# Designing a nanobody against a DUF1320 protein

A largely helical surface that mixes nonpolar side chains with lysines and arginines poses a chemical problem: a binder must cover the greasy patches without stranding the nearby charges away from water. The site considered here belongs to a DUF1320 domain-containing protein from Paenibacillaceae.

Target sequence: MANKILTTETYHEEVRGRLGVTEDVISNVDIDALSVLPIAEAKVIADVPDYAELVDDDRNYVYAAAVNMVAAILAPSMTARIAKSKKDFDFSIENQVVDWRARGIQLVDDAYALIDLISTVTPSADAPIFGVAGPTRFKERRRC

Starting nanobody: EVQLVESGGGLVQAGGSLRLSCVASGITLDIDYMAWYRQPPGNERDWVATILFFLNIYADSVKGRFTVSRDNAKNTLYLQMNSLEPEDTATYYCWDQVFFIWGQGTLVTVSS

Co-folded model of the target and the binder:
């Protein structure tokens, strides 16, 4: 499937950069996998439905948010992925220091910080990501 | 050893509801990233829904009808499927990216 946001040739290296790894740990195929890239883009598009119309800085913000979200999806599996590649190098010292859960959550938070900069998006600085209880308005025209 | 077991599939009428379960055995399920996929008969596997940390993410085709959730005490991932349509007919699989394993799948058939 064609990418919706990450359409330049550089996004693979940008994702690897967020994770601090080389292609032998996270390949382009790993990034483009159905379990990774389409899900990351779907999340960003859900928050920025006008992504295709963004220009200038707003375009750069949504792009960077998508890069961060791809990296965030990969973060939970990084210990396993490093272990699969470690026969070639001694990655165990570096891997033992990185808290991949914390790194992944930071990448999600960074993605939302970028989305909040987009001029067409209402900032959500204090709202919880889940469990926002909004008033039921008349606009719920689907009542009953 | 480590495995994922889906259950809760079956035959249901259009408009009905089902709840699928995915139970990990052999280890405590790490649910920082868990995903549901489905494979319609004769077609490729499609993404359905993902839990990523505290986020729930859905494919457009199921948004508003399906809900993913987890119960850490039961080591279980759930998929609540409401307003089922014949196009939802598929074998449903859970996926664990940490262990790189699929479940065996549970068949959902939506009639009429």

Every effect described comes from a computed assessment of a predicted interface, so neither structures nor outcomes are measured. Numbering is sequential along each chain and follows no antibody scheme. Edits are always made to the best nanobody so far, called the working design.

1. What happens with D32E, L52G, F53L and V98I? The binder's Asp32 forms a salt bridge with target Arg101, Leu52 touches target Ala72 and Ile73, Phe53 spans target Pro76, Arg101, Gly104, Ile105 and Val108, and Val98 only grazes the site. Predicted affinity falls sharply, and the starting design stays. No reliable binding arrangement emerges, so new contacts cannot be assigned, but shrinking two neighboring CDR2 side chains plausibly removes important nonpolar surface.

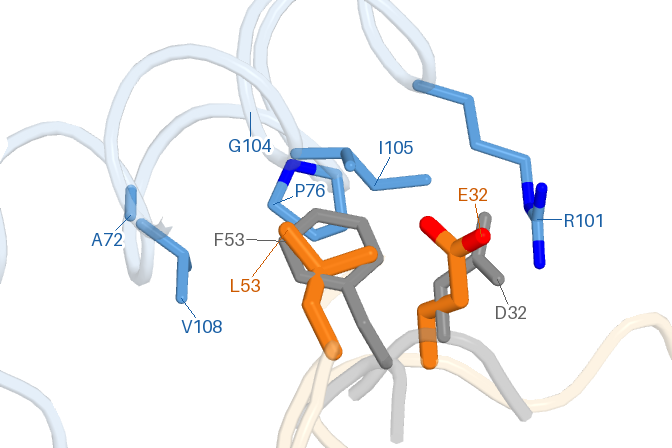
F53L and D32E are overlaid on the earlier pose near target Pro76, Arg101 and Ile105, with old side chains gray, new ones orange and target residues blue. Dashes in these pictures mark polar contacts in a single prediction; some don't hold up in repeat predictions, and the text doesn't count them.

2. How do D32I, F54E, Q97W and V98Y fare? Besides Asp32 and Val98, they replace the binder's Phe54, which touches target Ile129, and Gln97, which hydrogen-bonds to target Arg81 and the Ile73 backbone. The predicted effect is strongly negative, and the edits are dropped. The nanobody cannot be placed with confidence; losing the salt bridge and crowding CDR3 are both possible causes.

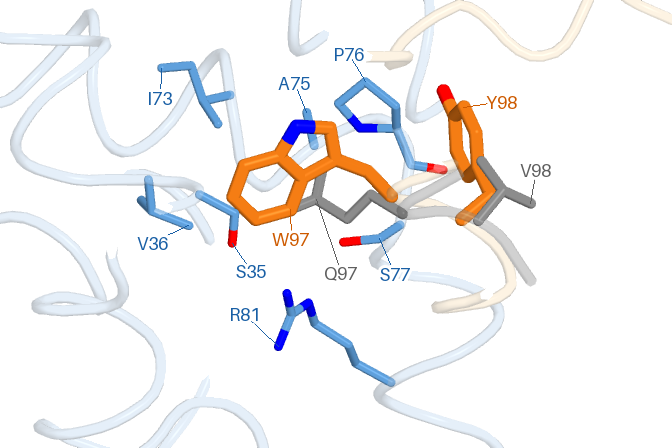
Q97W and V98Y are overlaid on the earlier pose beside target Ile73, Pro76, Ser77 and Arg81.

3. What follows from I57W and W95Y? The binder's Ile57, in CDR2, rests on target Ile39 and Lys43, while Trp95, in CDR3, skims target Ser35. This design outperforms the start in silico and becomes the working design. Trp57 keeps both contacts, adds target Ala42 and Ile73, and hydrogen-bonds to the Ile39 backbone, although the binder's Gln97 loses its backbone bond. Since Tyr95 still only skims the target, the broad indole at 57 is the likelier source of the gain, but neither edit is tested alone.

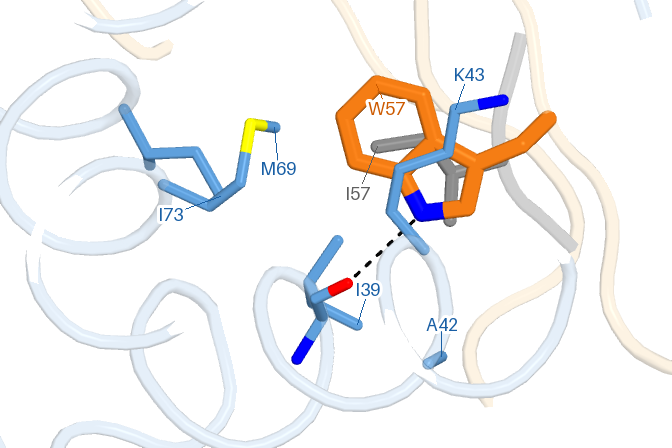
I57W is shown with target Ile39, Ala42, Lys43 and Ile73.

4. Where do D30E, Y33H, L55Y and F100W lead? The binder's Asp30 brushes target Arg101, Tyr33 meets target Pro76, Leu55 lies against target Lys43, Val108 and Tyr112, and Phe100 leans on target Arg81. Predicted affinity falls, so none is kept. Tyr55 trades Lys43 for a hydrogen bond to target Asp109, and His33 and Trp100 add contacts, but the binder's Trp47, Thr50 and Phe53 all lose packing. The gains may come at the expense of the existing fit.

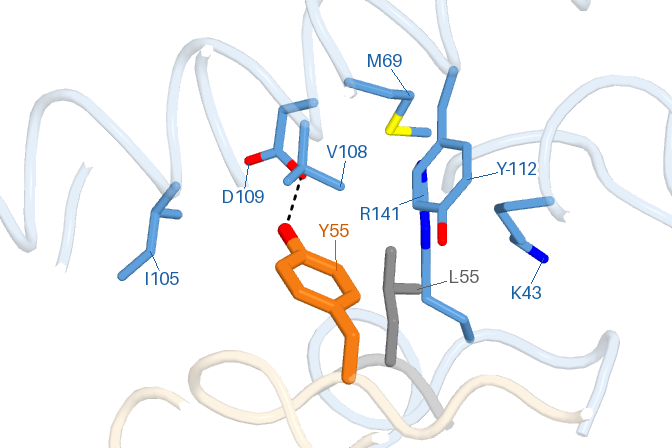
L55Y is shown among target Lys43, Val108, Asp109 and Tyr112.

5. What do L55I, Q97G and F100L do? The binder's Leu55 and Phe100 sit as just described, and Gln97 now only brushes target Ser35, Ile73 and Ser77. The edits are predicted to stabilize the complex, and all are carried forward. Ile55 retains just target Tyr112, Leu100 touches target Ser77 and Arg81, and framework Tyr37 gains packing and a backbone hydrogen bond with target Leu34. Less bulk in CDR3 may let the nanobody settle more comfortably.

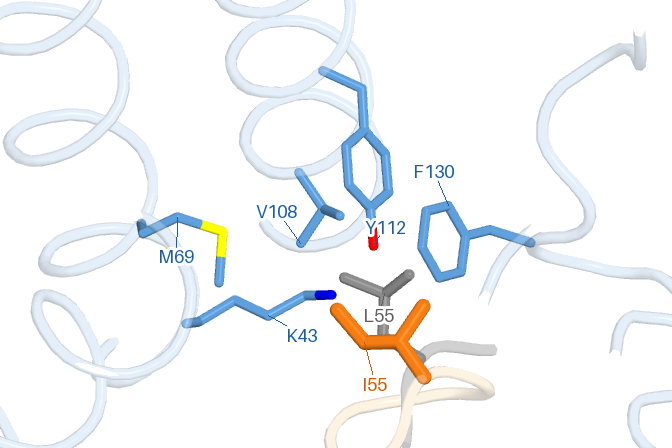
L55I is shown near target Lys43, Val108 and Tyr112.

6. How does the complex respond to L52F, N56R, Y58Q and G97F? The binder's Leu52 covers target Ala72 and Ile73, Gly97 lies lightly against target Pro76 and Ser77, and Asn56 and Tyr58 have no lasting partners. The design underperforms in silico and is set aside. Phe52 adds Pro76 and Phe97 reaches target Ile39 and Ile73, yet the binder's Asp32 loses packing and its Tyr33 loses a hydrogen bond to the target's Ser35 backbone. The new rings may displace CDR1.

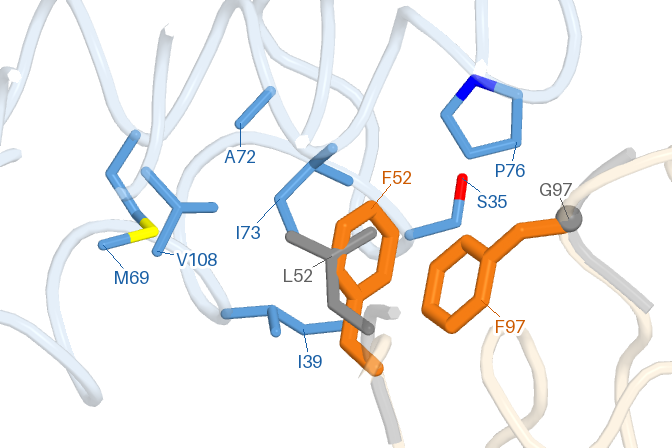
L52F and G97F are shown with target Ile39, Ala72, Ile73 and Pro76.

7. What about Y33H, Y95T and G97F? The binder's Tyr33 bonds to the target's Ser35 backbone and covers its Ile73 and Pro76, Tyr95 now rests on Ser35, and Gly97 makes little contact. The predicted effect is negative, leaving the working design unchanged. His33 keeps only Pro76, which Phe97 also touches, and Thr95 has no steady partner. The binder's Asp32 loses packing in both designs containing Phe97, suggesting that a ring here disturbs CDR1.

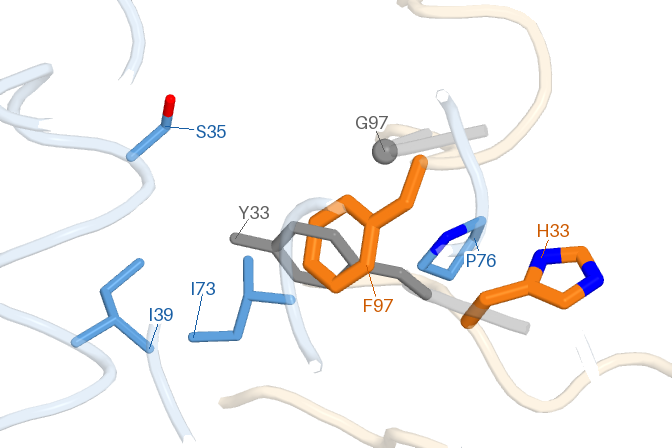
Y33H and G97F are shown beside target Ser35, Ile39, Ile73 and Pro76.

8. Which way do I55F and L100Y move the prediction? The binder's Ile55 touches target Tyr112, and Leu100 touches target Ser77 and Arg81. Predicted affinity falls steeply, and both are discarded. Phe55 adds target Val108, Tyr100 keeps the same partners, and the binder's Trp57 loses target Ala42. These modest contact changes do not explain so large a drop.

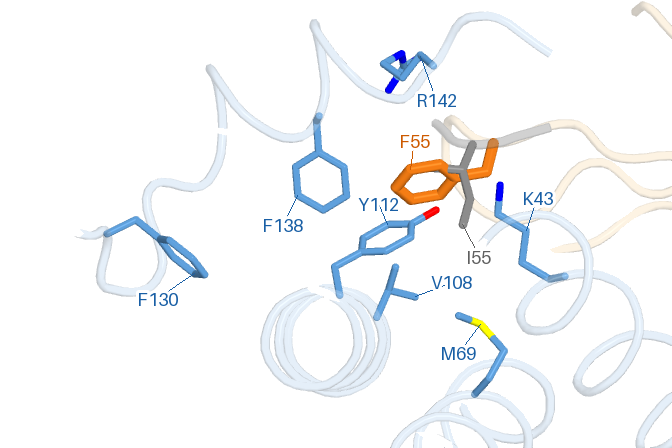
I55F is shown with target Lys43, Val108 and Tyr112.

9. What comes of F53I, F54Y and Y58R in CDR2? The binder's Phe53 stretches from target Pro76 to Val108, while Phe54 and Tyr58 have no stable contacts here. The edits are predicted to destabilize the complex greatly and are not retained. Ile53 reaches only target Gly104 and Ile105, while Tyr54 meets target Val108 and hydrogen-bonds to Asp109. Those additions probably cannot replace a ring that bridges two helical stretches.

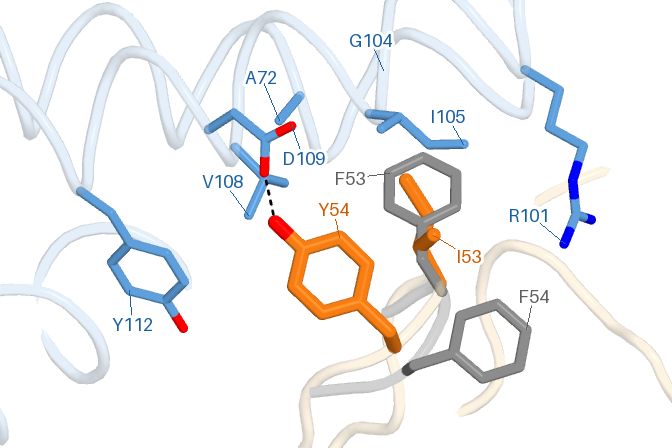
F53I and F54Y are shown near target Gly104, Ile105, Val108 and Asp109.

10. How do Y33F, F54D, N56L and F99N turn out? Of the binder residues replaced, only Tyr33 steadily engages the target, at the Ser35 backbone, Ile73 and Pro76. Predicted affinity rises, and this becomes the working design. Phe33 gives up the hydrogen bond but adds target Ile39, Asp54 touches target Glu140, and Leu56 and Asn99 stay unengaged. A plain ring may suit the nonpolar patch, though the edits are not separated. Contact between two acids offers no obvious explanation.

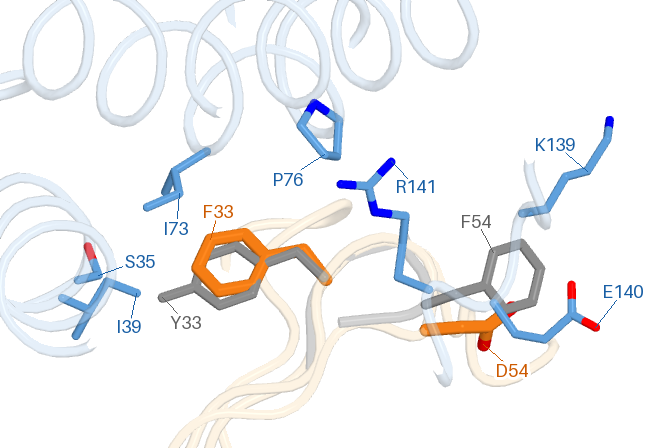
Y33F and F54D are shown with target Ile39, Ile73, Pro76 and Glu140.

11. What is the effect of L52Q and I55R? The binder's Leu52 now sits on target Ile73 and Pro76, and Ile55 on target Arg141. The design underperforms badly in silico and goes no further. Gln52 hydrogen-bonds to the target's Ala72 backbone and Arg55 meets target Tyr112, but the binder's Phe33 loses Pro76 and its Trp57 loses its backbone bond. Burying an amide, or bringing positive charge toward the target's basic residues, may cost more than the new bond returns.

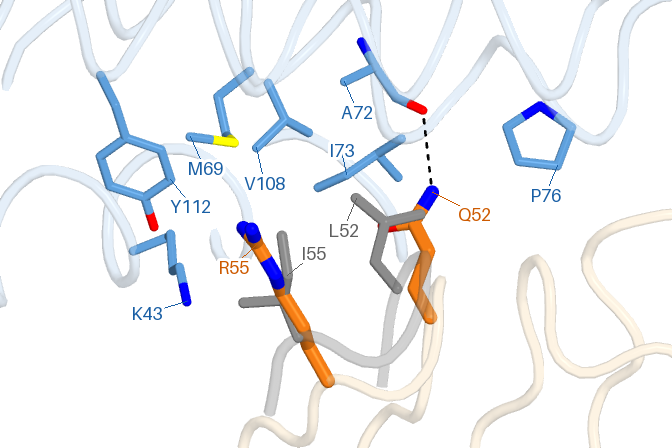
L52Q and I55R are shown among target Lys43, Ala72, Ile73 and Tyr112.

12. What results from D32W, F33Y and G97P? The binder's Asp32 pairs with target Arg101, Phe33 covers target Ile39, Ile73 and Pro76, and Gly97 grazes target Pro76 and Ser77. The predicted effect is strongly negative, so the working design stands. Trp32 touches Arg101 without a salt bridge, Tyr33 lacks the Ile39 contact, and framework Tyr37 and Arg45 release target Leu34. The missing charge and proline's constraint on CDR3 could both contribute.

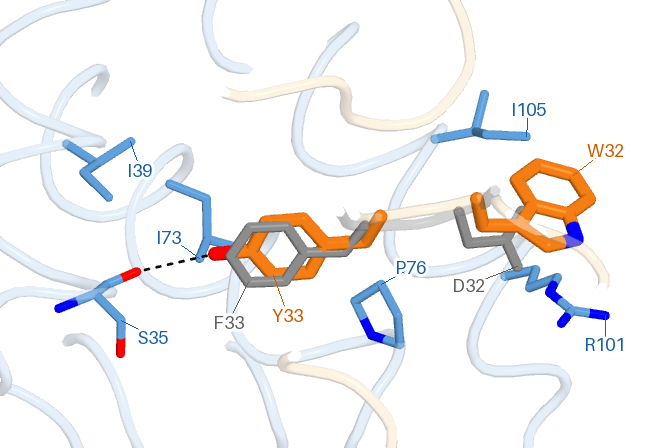
F33Y and D32W are shown with target Ile39, Ile73, Pro76 and Arg101.

13. How do D32Y and T50W compare with the working design? The binder's Asp32 contacts target Pro76 as well as Arg101, and Thr50, in CDR2, touches target Ile39. The pair is predicted to destabilize the complex and is left behind. Tyr32 scarcely reaches Arg101. Trp50 still meets Ile39, but the binder's Trp57 loses its hydrogen bond there, so competition between indoles may compound the loss of the salt bridge.

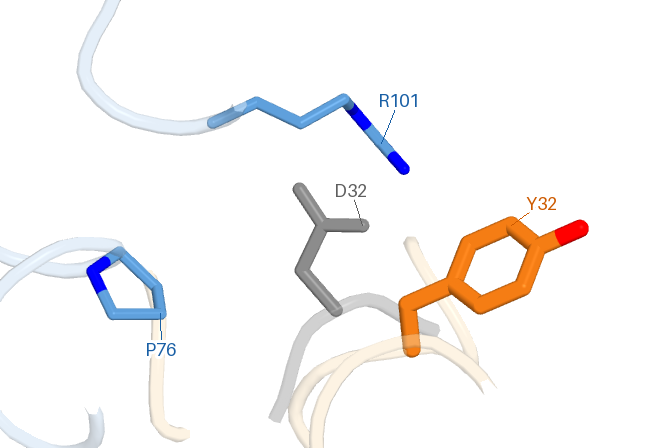
D32Y is shown beside target Pro76 and Arg101.

14. Where do W57D, Y95N, G97A and V98N take the design? The binder's Trp57 lies across target Ile39, Ala42 and Lys43, Tyr95 touches target Ser35, Val98 rests on target Pro76, and Gly97 makes only glancing contact. Predicted affinity falls a long way, and the edits are rejected. With no dependable pose, the cause is uncertain, although exchanging a broad indole for a small acid is a reasonable suspect.

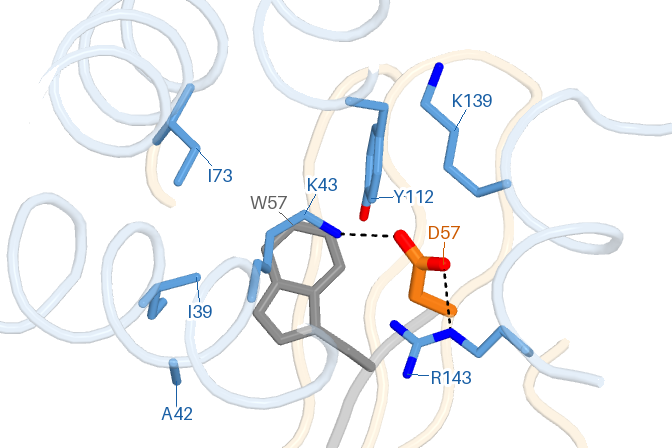
W57D is shown with target Ile39, Ala42 and Lys43.

15. What do L52G, F53L and G97E bring? The binder's Leu52 and Phe53 together cover target Ile73, Pro76 and the helix face from Arg101 to Val108, while Gly97 skims target Pro76 and Ser77. The design underperforms by a wide margin in silico and is dropped. Gly52 loses contact, Leu53 and Glu97 merely brush the target, and the nanobody shifts position. As in design 1, the original CDR2 pair appears to help hold the pose.

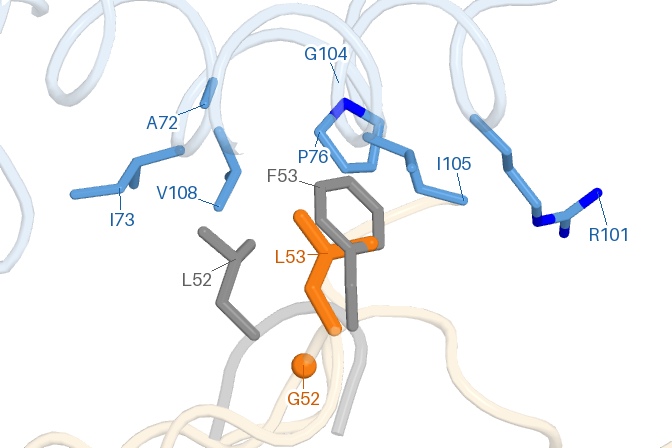
F53L and L52G are shown near target Ile73, Pro76, Arg101 and Val108.

16. How do T50F, L52Y and I55E play out? The binder's Thr50 touches target Ile39, Leu52 touches target Ile73 and Pro76, and Ile55 touches target Arg141. The predicted effect is negative, and none is adopted. Phe50 stays on Ile39, Tyr52 packs more widely and bonds to the target's Ala72 backbone, and Glu55 forms a salt bridge with target Lys43. However, the binder's Phe53 loses target Gly104 and Val108, and its Trp57 loses its backbone bond, suggesting that the added rings crowd their neighbors.

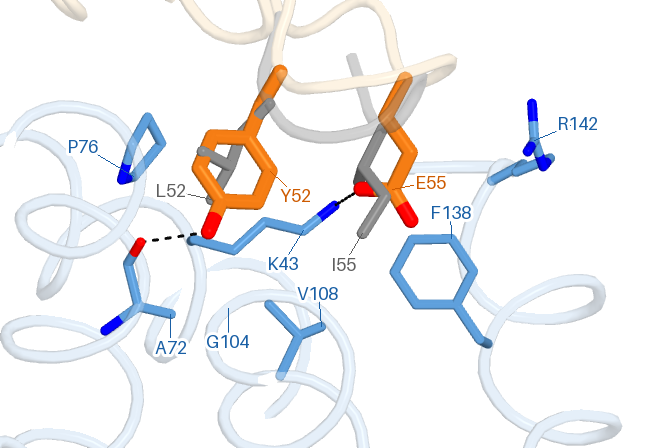
L52Y and I55E are shown with target Lys43, Ala72, Pro76 and Val108.

The best overall is design 10, which far outperforms the start in silico. It carries Y33F, F54D, L55I, N56L, I57W, W95Y, Q97G, F99N and F100L.

Final nanobody: EVQLVESGGGLVQAGGSLRLSCVASGITLDIDFMAWYRQPPGNERDWVATILFDILWYADSVKGRFTVSRDNAKNTLYLQMNSLEPEDTATYYCYDGVNLIWGQGTLVTVSS

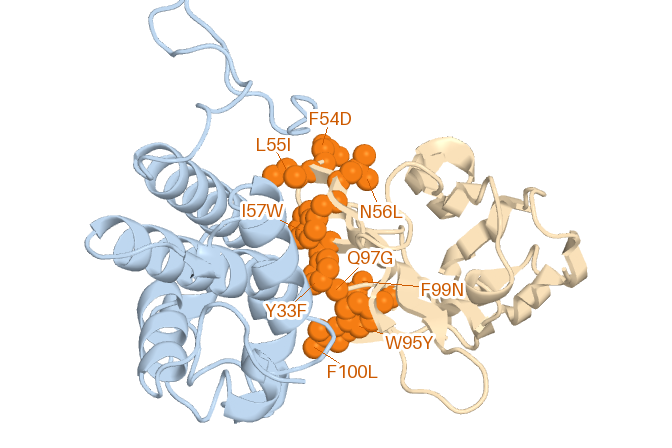
The whole final complex is shown with the target pale blue, the binder pale orange and side chains that differ from the start as orange spheres.

For this target, the predictions favor a nonpolar binder core: Phe33 and Leu52 over target Ile73 and Pro76, Phe53 reaching from Pro76 to the helix bearing Ile105 and Val108, and Trp57 on target Ile39, Ala42 and Lys43 with a backbone hydrogen bond. Around that core, they favor the binder's Asp32 paired with target Arg101, framework Tyr37 and Arg45 against target Leu34, and Trp47 on Ile39 and Ala42. Modest side chains suit the remaining binder positions, with threonine at 50, isoleucine at 55, glycine at 97 and leucine at 100.

Because the edits come in groups, these individual preferences are inferences. The predictions disfavor designs that replace Asp32, shrink positions 52, 53 or 57, charge position 55, or put aromatic rings at 50, 52, 55 or 97. An added hydrogen bond or salt bridge is not expected to help when it comes at the cost of the core's fit.